# Refining a nanobody against a bacterial DUF2249 protein

A valine sits on a helix of the target, a bacterial DUF2249 domain-containing protein, and side chains from all three binding loops (CDRs) of a nanobody gather around it. Nearby, the target offers arginines, acidic residues and its N-terminal strand.

Target sequence: MEVDVRDVEPKDRLETILGAYRVLRAGATLRLTVDHDPSCMYYMLSATEPEGSFTFRKVDDGPEVWSAEVTRR

Starting nanobody sequence: QVQLVESGGGLVQPGGRLRLSCAASGFTSSIKAMQWYRQSPGTERELVAAIVILTGATDYGDSVKGRFTISRDNAKTTVYLEMNSLKPEDTATYYCSALSGPPFYWGRGTQVTVSS

Structure prediction before any mutation:
Amino acid sequence: MEVDVRDVEPKDRLETILGAYRVLRAGATLRLTVDHDPSCMYYMLSATEPEGSFTFRKVDDGPEVWSAEVTRR
Amino acid sequence: QVQLVESGGGLVQPGGRLRLSCAASGFTSSIKAMQWYRQSPGTERELVAAIVILTGATDYGDSVKGRFTISRDNAKTTVYLEMNSLKPEDTATYYCSALSGPPFYWGRGTQVTVSS
Repeated sequence: MEVDVRDVEPKDRLETILGAYRVLRAGATLRLTVDHDPSCMYYMLSATEPEGSFTFRKVDDGPEVWSAEVTRR
Repeated sequence: QVQLVESGGGLVQPGGRLRLSCAASGFTSSIKAMQWYRQSPGTERELVAAIVILTGATDYGDSVKGRFTISRDNAKTTVYLEMNSLKPEDTATYYCSALSGPPFYWGRGTQVTVSS
């Protein structure tokens, strides 16, 4: 699943990403495109999801476009 | 009171098409994602399609890719499932699901039967 939140209002981005993660099939990968460092999303997922239930990997490191992959185990 | 109401099921011949609708009402928090699942007797429930409400991003079960399309209305309270090139193996009860908080909410389901 590929989700680009750059056109989503900042106040809605986190819940949009969490919602996309929550409907992700086990073993599937969510590819996120964002306009800021996605580390905040990693910390939020770590706080809300069971330990070891996902992996997170930065793919593009800016400076204009960032992307990350989240795989649900 | 939260409600998900499915409609549009019925009997159709192989190769036919149907459009399912799921109308959401009574949600106090915004809906983040909606899904269609299906189940036939003696089988496990199977993901058909999912949509992220704010972005329109979609995902599909492997058995329906290229034949089924999930979409949403402009008000983002109703989702649709366009089902094309229907096969007998698509016969199932189709359930709508919505994510608005920690739990998923479920509709009562609508029957789709593909038979000659």

Every structure and outcome here comes from computation, not from a laboratory assay. Residues are numbered sequentially along each chain rather than by an antibody scheme, which makes the target's central valine Val23. Each variant adds a substitution to the running best, initially the starting nanobody, and is compared with it.

## 1. Arginine in place of Pro102

The binder's Pro102, in CDR3, makes a backbone hydrogen bond to the target's Arg22. If arginine is engineered into this position, the target is predicted to find the binder a tighter partner.

The hydrogen bond persists, and the binder's Leu54 gains contact with the target's Val8. The local contacts do not explain the gain, though removing proline's rigid ring may let the loop settle differently. Arg102 is carried forward.

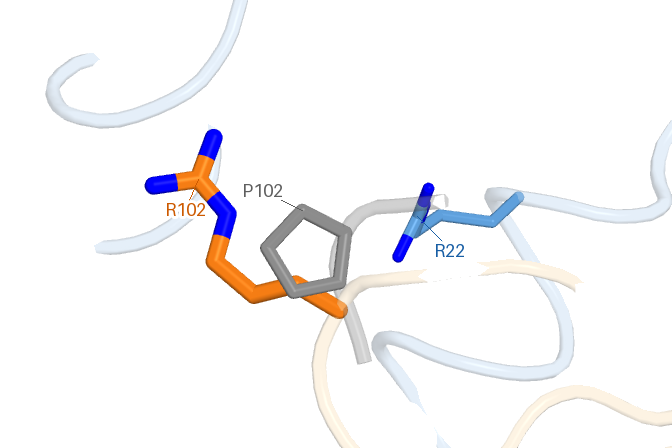
Arginine (orange) in place of the binder's Pro102 (gray), with the target's Arg22 in blue. Only one of the repeated predictions is pictured each time, with dashes for its possible hydrogen bonds; the text goes by what most predictions agree on, which may be fewer bonds.

## 2. Arginine in place of Thr55

Thr55, in CDR2, only brushes the target's Val3, Asp4, Val5, Val8 and Thr16. So, the arginine variant versus the running best: the variant is predicted to bind far more weakly.

No reliable bound arrangement emerges. A long, charged side chain probably cannot fit among these largely uncharged neighbors, and Thr55 stays.

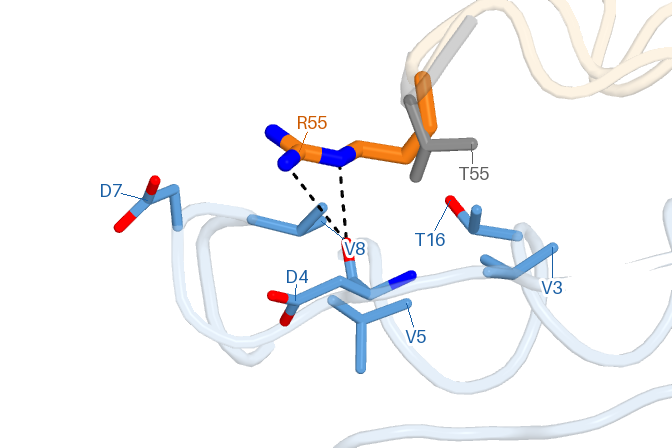
Arginine in place of the binder's Thr55, with the target's Val3, Asp4, Val5, Asp7, Val8 and Thr16.

## 3. Threonine in place of Ala50

Ala50, in CDR2, rests against the target's Val23. Modeling suggests that, with threonine here, the binder gains affinity for the target.

Thr50 keeps that contact, and the binder's Val52 now reaches the target's Met1. There are apparent costs: the binder's Phe104 loses contact with the target's Arg22, and the binder's Lys65 lies near the like-charged target Arg25. The larger, branched threonine may compensate by filling the space beside Val23 more fully. Thr50 joins the running best.

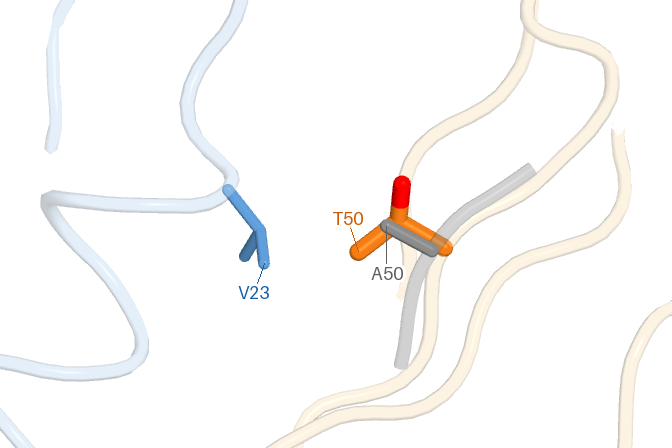
Threonine in place of the binder's Ala50, with the target's Val23.

## 4. Asparagine in place of Phe104

Phe104, in CDR3, also leans on the target's Val23. As long as asparagine replaces it, the binder is expected to fall far short of the running best.

The complex can no longer be modeled with confidence. A small polar amide is probably a poor substitute for an aromatic ring covering a hydrophobic side chain. Phe104 is retained.

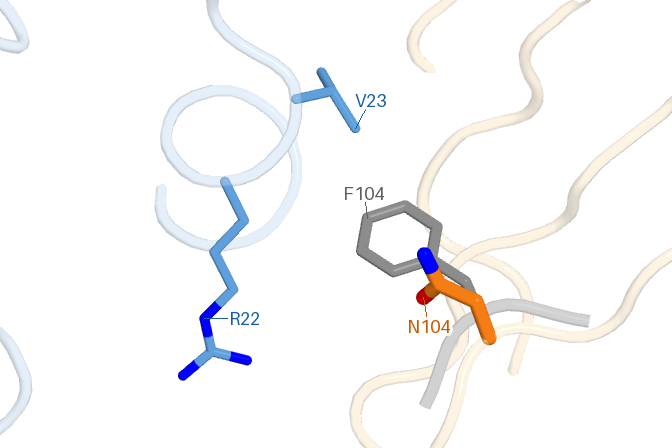
Asparagine in place of the binder's Phe104, with the target's Arg22 and Val23.

## 5. Arginine in place of Leu54

Leu54, in CDR2, lies against the target's Val8 and Asp12. If arginine is built in here, the target is predicted to find the binder a looser partner.

Arg54 touches Asp12 and forms salt bridges with both it and the target's Glu15, but gives up Val8. The binder's Lys32 and Leu99 also gain contact with the target's Gly19 and Val23, respectively. Salt bridges must repay the cost of stripping water from their charges, and these may be worth less than the lost hydrophobic contact. Leu54 stays.

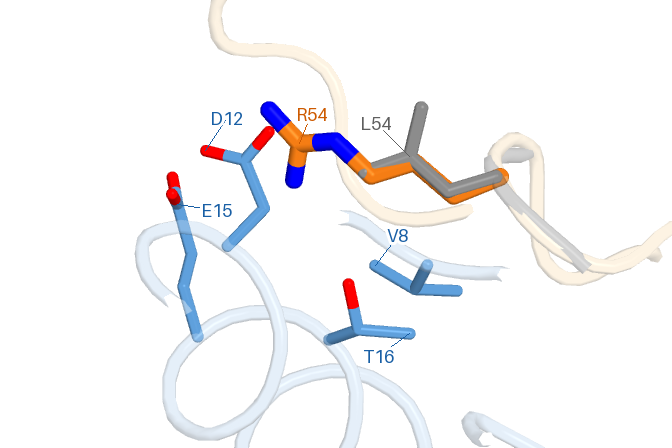
Arginine in place of the binder's Leu54, with the target's Val8, Asp12, Glu15 and Thr16.

## 6. Tyrosine in place of Gln35

Gln35, in CDR1, is another neighbor of the target's Val23. Set against the running best, the tyrosine variant binds far more weakly in the prediction.

Its position on the target becomes uncertain. The bulky, rigid ring plausibly crowds a space that flexible glutamine fits, and the substitution is dropped.

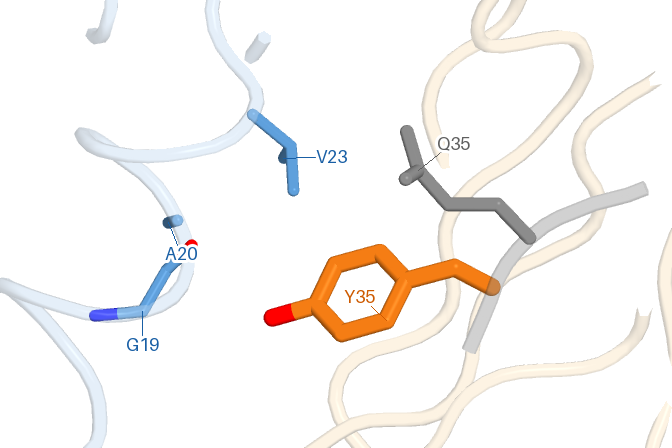
Tyrosine in place of the binder's Gln35, with the target's Gly19, Ala20 and Val23.

## 7. Methionine in place of Leu99

Leu99, in CDR3, sits against the target's Gly19 and Arg22. Modeling suggests that, on changing to methionine, the binder loses affinity.

Met99 touches the same residues, so the contacts alone give no explanation. Glycine can leave a hollow on a helix surface, and branched leucine may fill it better than the more flexible methionine. Leu99 remains.

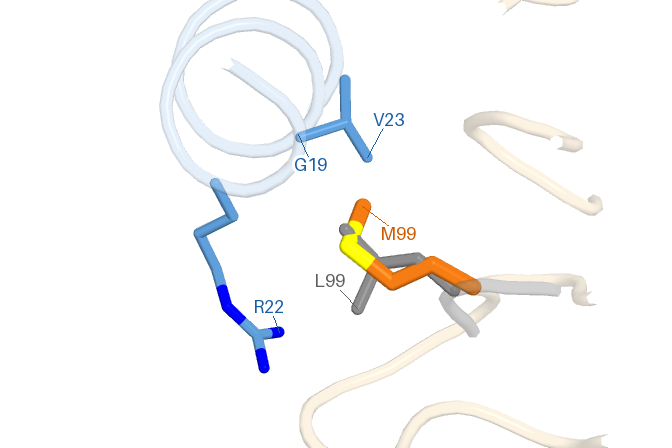
Methionine in place of the binder's Leu99, with the target's Gly19, Arg22 and Val23.

## 8. Asparagine in place of Asp59

Asp59, in CDR2, touches the target's Met1 and forms a salt bridge with its Arg25. With asparagine included, the binder is expected to underperform the running best by a wide margin.

No dependable binding geometry is found. Asparagine has nearly aspartate's shape but lacks its charge, which points to the salt bridge as the important feature. Asp59 is kept.

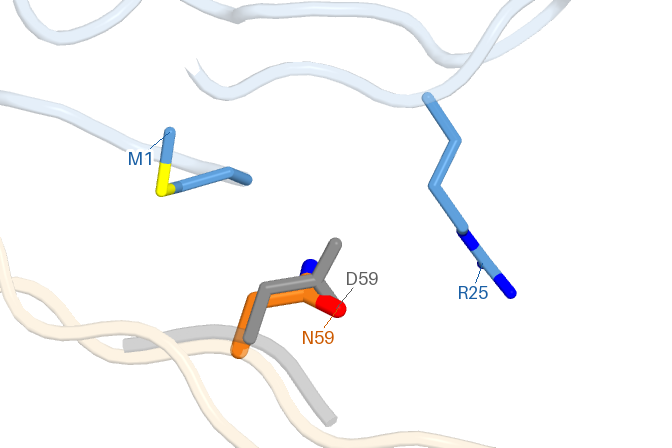
Asparagine in place of the binder's Asp59, with the target's Met1 and Arg25.

## 9. Glycine in place of Leu54

The binder's Leu54 contacts the target's Val8 and Asp12. If glycine takes its place, the target is predicted to hold the binder more loosely.

Gly54 makes no lasting contact with the target. Both glycine and arginine lose Val8, which suggests that this hydrophobic contact is what leucine contributes. The running best is unchanged.

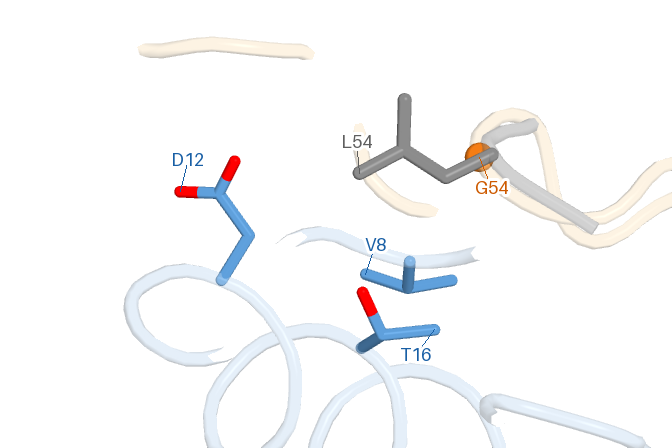
Glycine in place of the binder's Leu54, with the target's Val8, Asp12 and Thr16.

## 10. Serine in place of Leu99

The binder's Leu99 covers the target's helix at Gly19 and Arg22. So, serine versus leucine: the variant's computed binding is far weaker.

The binder cannot be placed with any certainty. Small, polar serine presumably removes the nonpolar cover that methionine partly preserves. Leu99 stays.

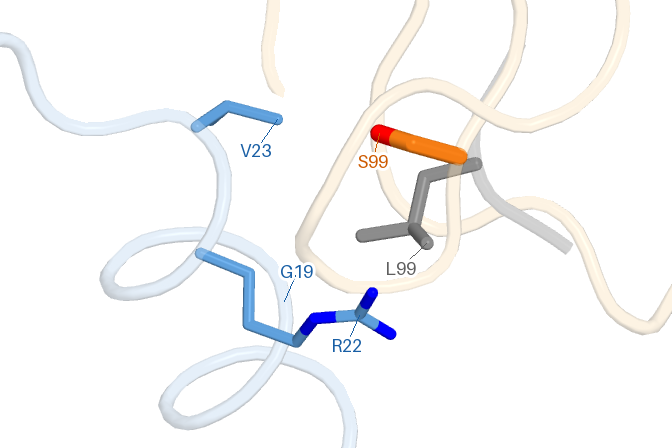
Serine in place of the binder's Leu99, laid onto the earlier design's pose, with the target's Gly19, Arg22 and Val23.

## 11. Proline in place of Ala57

Ala57, in CDR2, meets Val3 on the target's N-terminal strand. Modeling suggests that, with proline here, the binder suffers a large loss of affinity.

The prediction yields no trustworthy complex. Proline adds bulk, restricts the backbone and removes an amide hydrogen, any of which could spoil a close approach to the strand. Ala57 is retained.

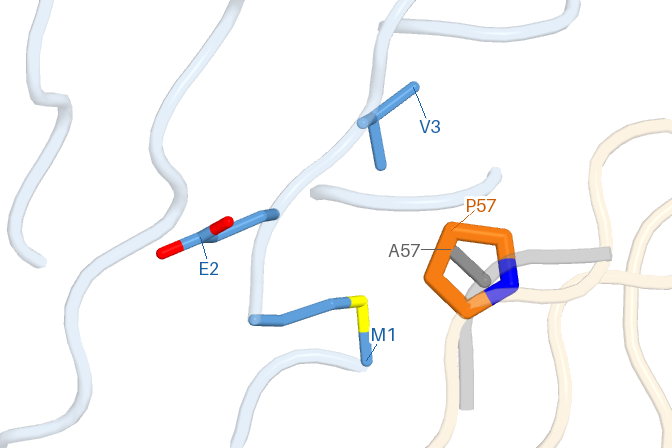
Proline in place of the binder's Ala57, with the target's Met1, Glu2 and Val3.

## 12. Glutamine in place of Arg102

The binder's Arg102 makes a backbone hydrogen bond to the target's Arg22, while their positive charges lie close together. As long as glutamine is included, the binder is expected to track the running best closely.

Gln102 keeps the bond without the like-charge pairing, and the binder's Gly101 adds a backbone hydrogen bond to Arg22. The earlier gain at this position may therefore owe more to losing proline than to acquiring arginine. Arg102 remains in the running best.

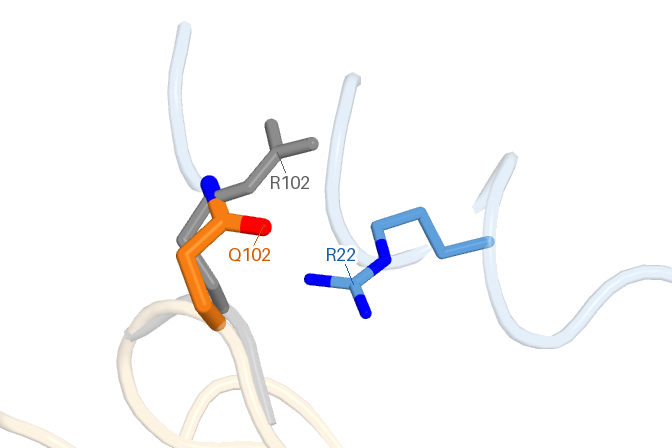
Glutamine in place of the binder's Arg102, with the target's Arg22.

## 13. Isoleucine in place of Thr58

Thr58, in CDR2, just grazes the target's Met1. If isoleucine is engineered in, the target is predicted to find the binder an essentially unchanged partner.

Ile58 is equally peripheral, although the binder's Ala57 gains contact with Met1. This side chain probably lies too far from the target for its polarity to matter much. Thr58 stays.

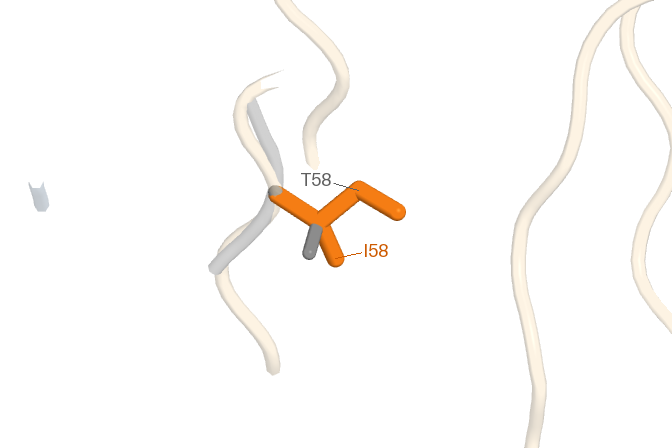
Isoleucine in place of the binder's Thr58, with no target residue near enough to be drawn.

## 14. Valine in place of Ala33

Ala33, in CDR1, touches the target's Val23. Comparing the valine variant with the running best, the two are predicted to bind about the same.

Val33 reaches the target's Gly19 as well as Val23. The binder's Lys32 gains a salt bridge to target Asp12 and contact with target Thr16, and the binder's Gly101 makes a backbone hydrogen bond to target Arg22. However, the binder's Thr50 and Val52 lose the target's Val23 and Ala20, respectively, and the salt bridge from binder Asp62 to target Arg25 breaks. Gains and losses appear to cancel, and Ala33 is kept.

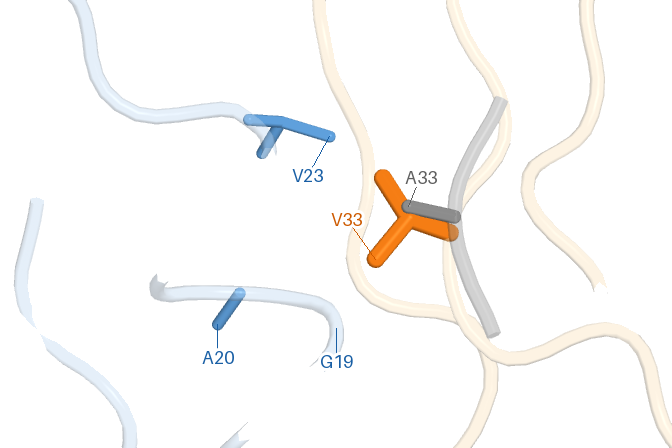
Valine in place of the binder's Ala33, with the target's Gly19, Ala20 and Val23.

## 15. Phenylalanine in place of Leu99

The binder's Leu99 rests on the target's Gly19 and Arg22. Modeling suggests that, upon substitution with phenylalanine, the binder's affinity falls steeply.

Phe99 touches the same residues, but the binder's Arg102 loses its backbone hydrogen bond to Arg22. The larger ring may wedge CDR3 away from the helix. Taken with methionine and serine, this suggests that shape matters here as well as hydrophobicity. Leu99 remains.

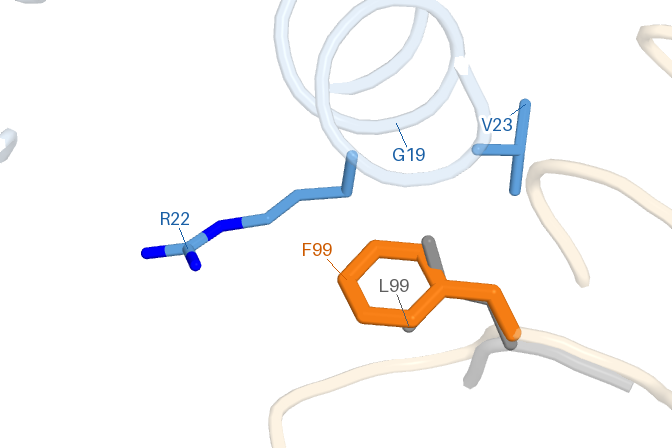
Phenylalanine in place of the binder's Leu99, with the target's Gly19, Arg22 and Val23.

## 16. Methionine in place of Gln35

The binder's Gln35 lies alongside the target's Val23. With methionine in its place, the binder is expected to underperform the running best.

Met35 still meets Val23, so the contacts leave the loss unexplained. Methionine is close to glutamine in size, perhaps why it costs less than tyrosine, but it lacks an amide that may be useful here. Gln35 stays.

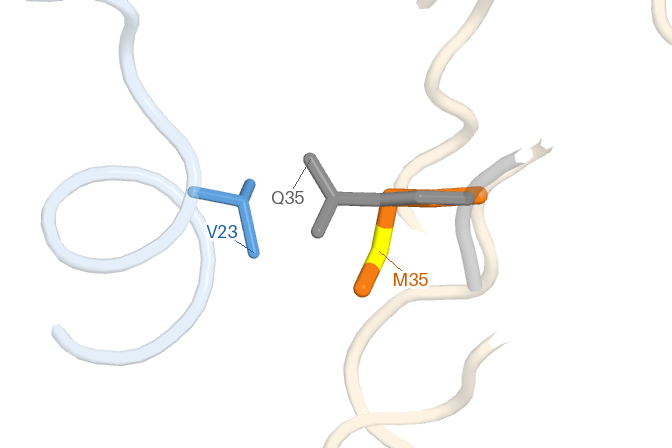
Methionine in place of the binder's Gln35, with the target's Val23.

## 17. Alanine in place of Lys32

In the running best, Lys32 of CDR1 lies against the target's Glu15. If alanine is introduced here, the target is predicted to find the binder a tighter partner.

Ala32 only skims the target's Glu15 and Gly19. The binder's Ser30, however, now hydrogen-bonds to Glu15, and its Gly101 makes a backbone hydrogen bond to the target's Arg22. Trimming the long, flexible lysine may let nearby residues settle against the helix. Ala32 is carried forward.

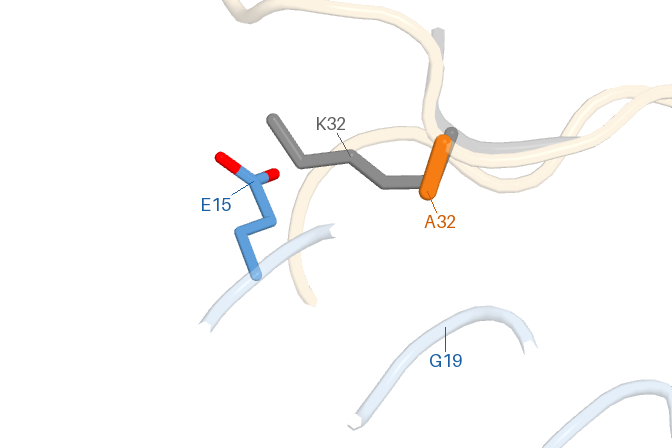
Alanine in place of the binder's Lys32, with the target's Glu15 and Gly19.

## 18. Leucine in place of Ala57

The binder's Ala57 sits against the target's Val3. So, the leucine variant versus the running best: its predicted binding is far weaker.

No convincing docked arrangement appears. As with proline, there may be too little room beside the strand for anything much larger than a methyl group. Ala57 is kept.

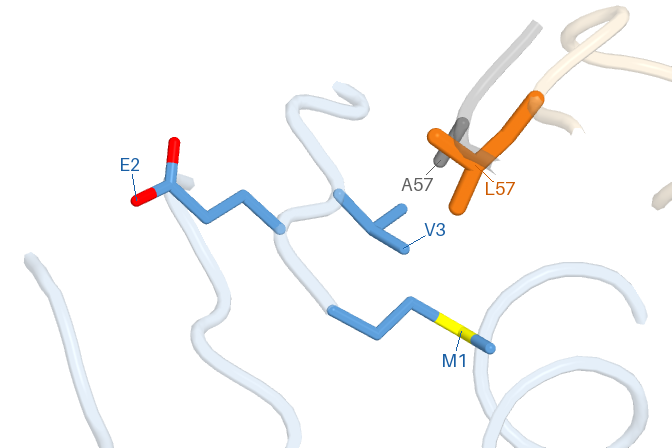
Leucine in place of the binder's Ala57, with the target's Met1, Glu2 and Val3.

## 19. Glycine in place of Ala57

This substitution removes the methyl group of the binder's Ala57, which contacts the target's Val3. With glycine included, the binder is expected to stay about level with the running best.

Gly57 loses Val3 and makes only glancing contact with the target's Glu2. Staying small therefore seems to matter more here than the contact itself. The running best keeps Ala57.

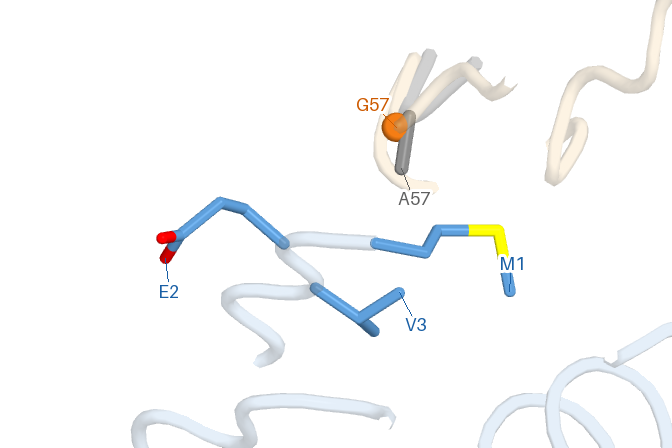
Glycine in place of the binder's Ala57, with the target's Met1, Glu2 and Val3.

## The resulting design

The best design overall has alanine in place of Lys32, threonine in place of Ala50 and arginine in place of Pro102. It is predicted to bind far better than the starting nanobody, although confidence in its modeled interface is only moderate.

Final nanobody sequence: QVQLVESGGGLVQPGGRLRLSCAASGFTSSIAAMQWYRQSPGTERELVATIVILTGATDYGDSVKGRFTISRDNAKTTVYLEMNSLKPEDTATYYCSALSGRPFYWGRGTQVTVSS

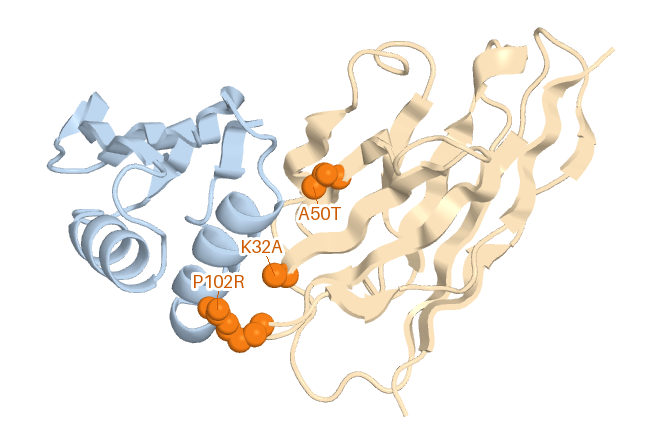
The whole final complex, with the target in pale blue, the binder in pale orange and the side chains that differ from the start as orange spheres.

## What this target wants from a binder

The predictions favor a snug enclosure of the target's Val23 by the binder's Ala33, Gln35, Thr50 and Phe104, with its Leu99 over the target's Gly19 and Arg22. Among the binder residues tried, they prefer glutamine at 35, threonine at 50, leucine at 99 and an aromatic ring at 104, while 33 accepts alanine or valine.

Around that core, they favor a negative charge at binder position 59, which joins the framework's Asp62 in pairing with the target's Arg25, and leucine at binder position 54 to reach the target's Val8. Small side chains suit binder positions 32 and 57. CDR3 hydrogen-bonds to the target's Arg22 through the backbone, with arginine or glutamine serving about equally at binder position 102.

The predictions argue against proline at binder positions 57 and 102, bulky replacements at 35, 55, 57 and 99, small polar residues at 99 and 104, and neutralizing Asp59. They also caution against judging a substitution by its new salt bridges: at binder position 54, a hydrophobic contact appears to be worth more.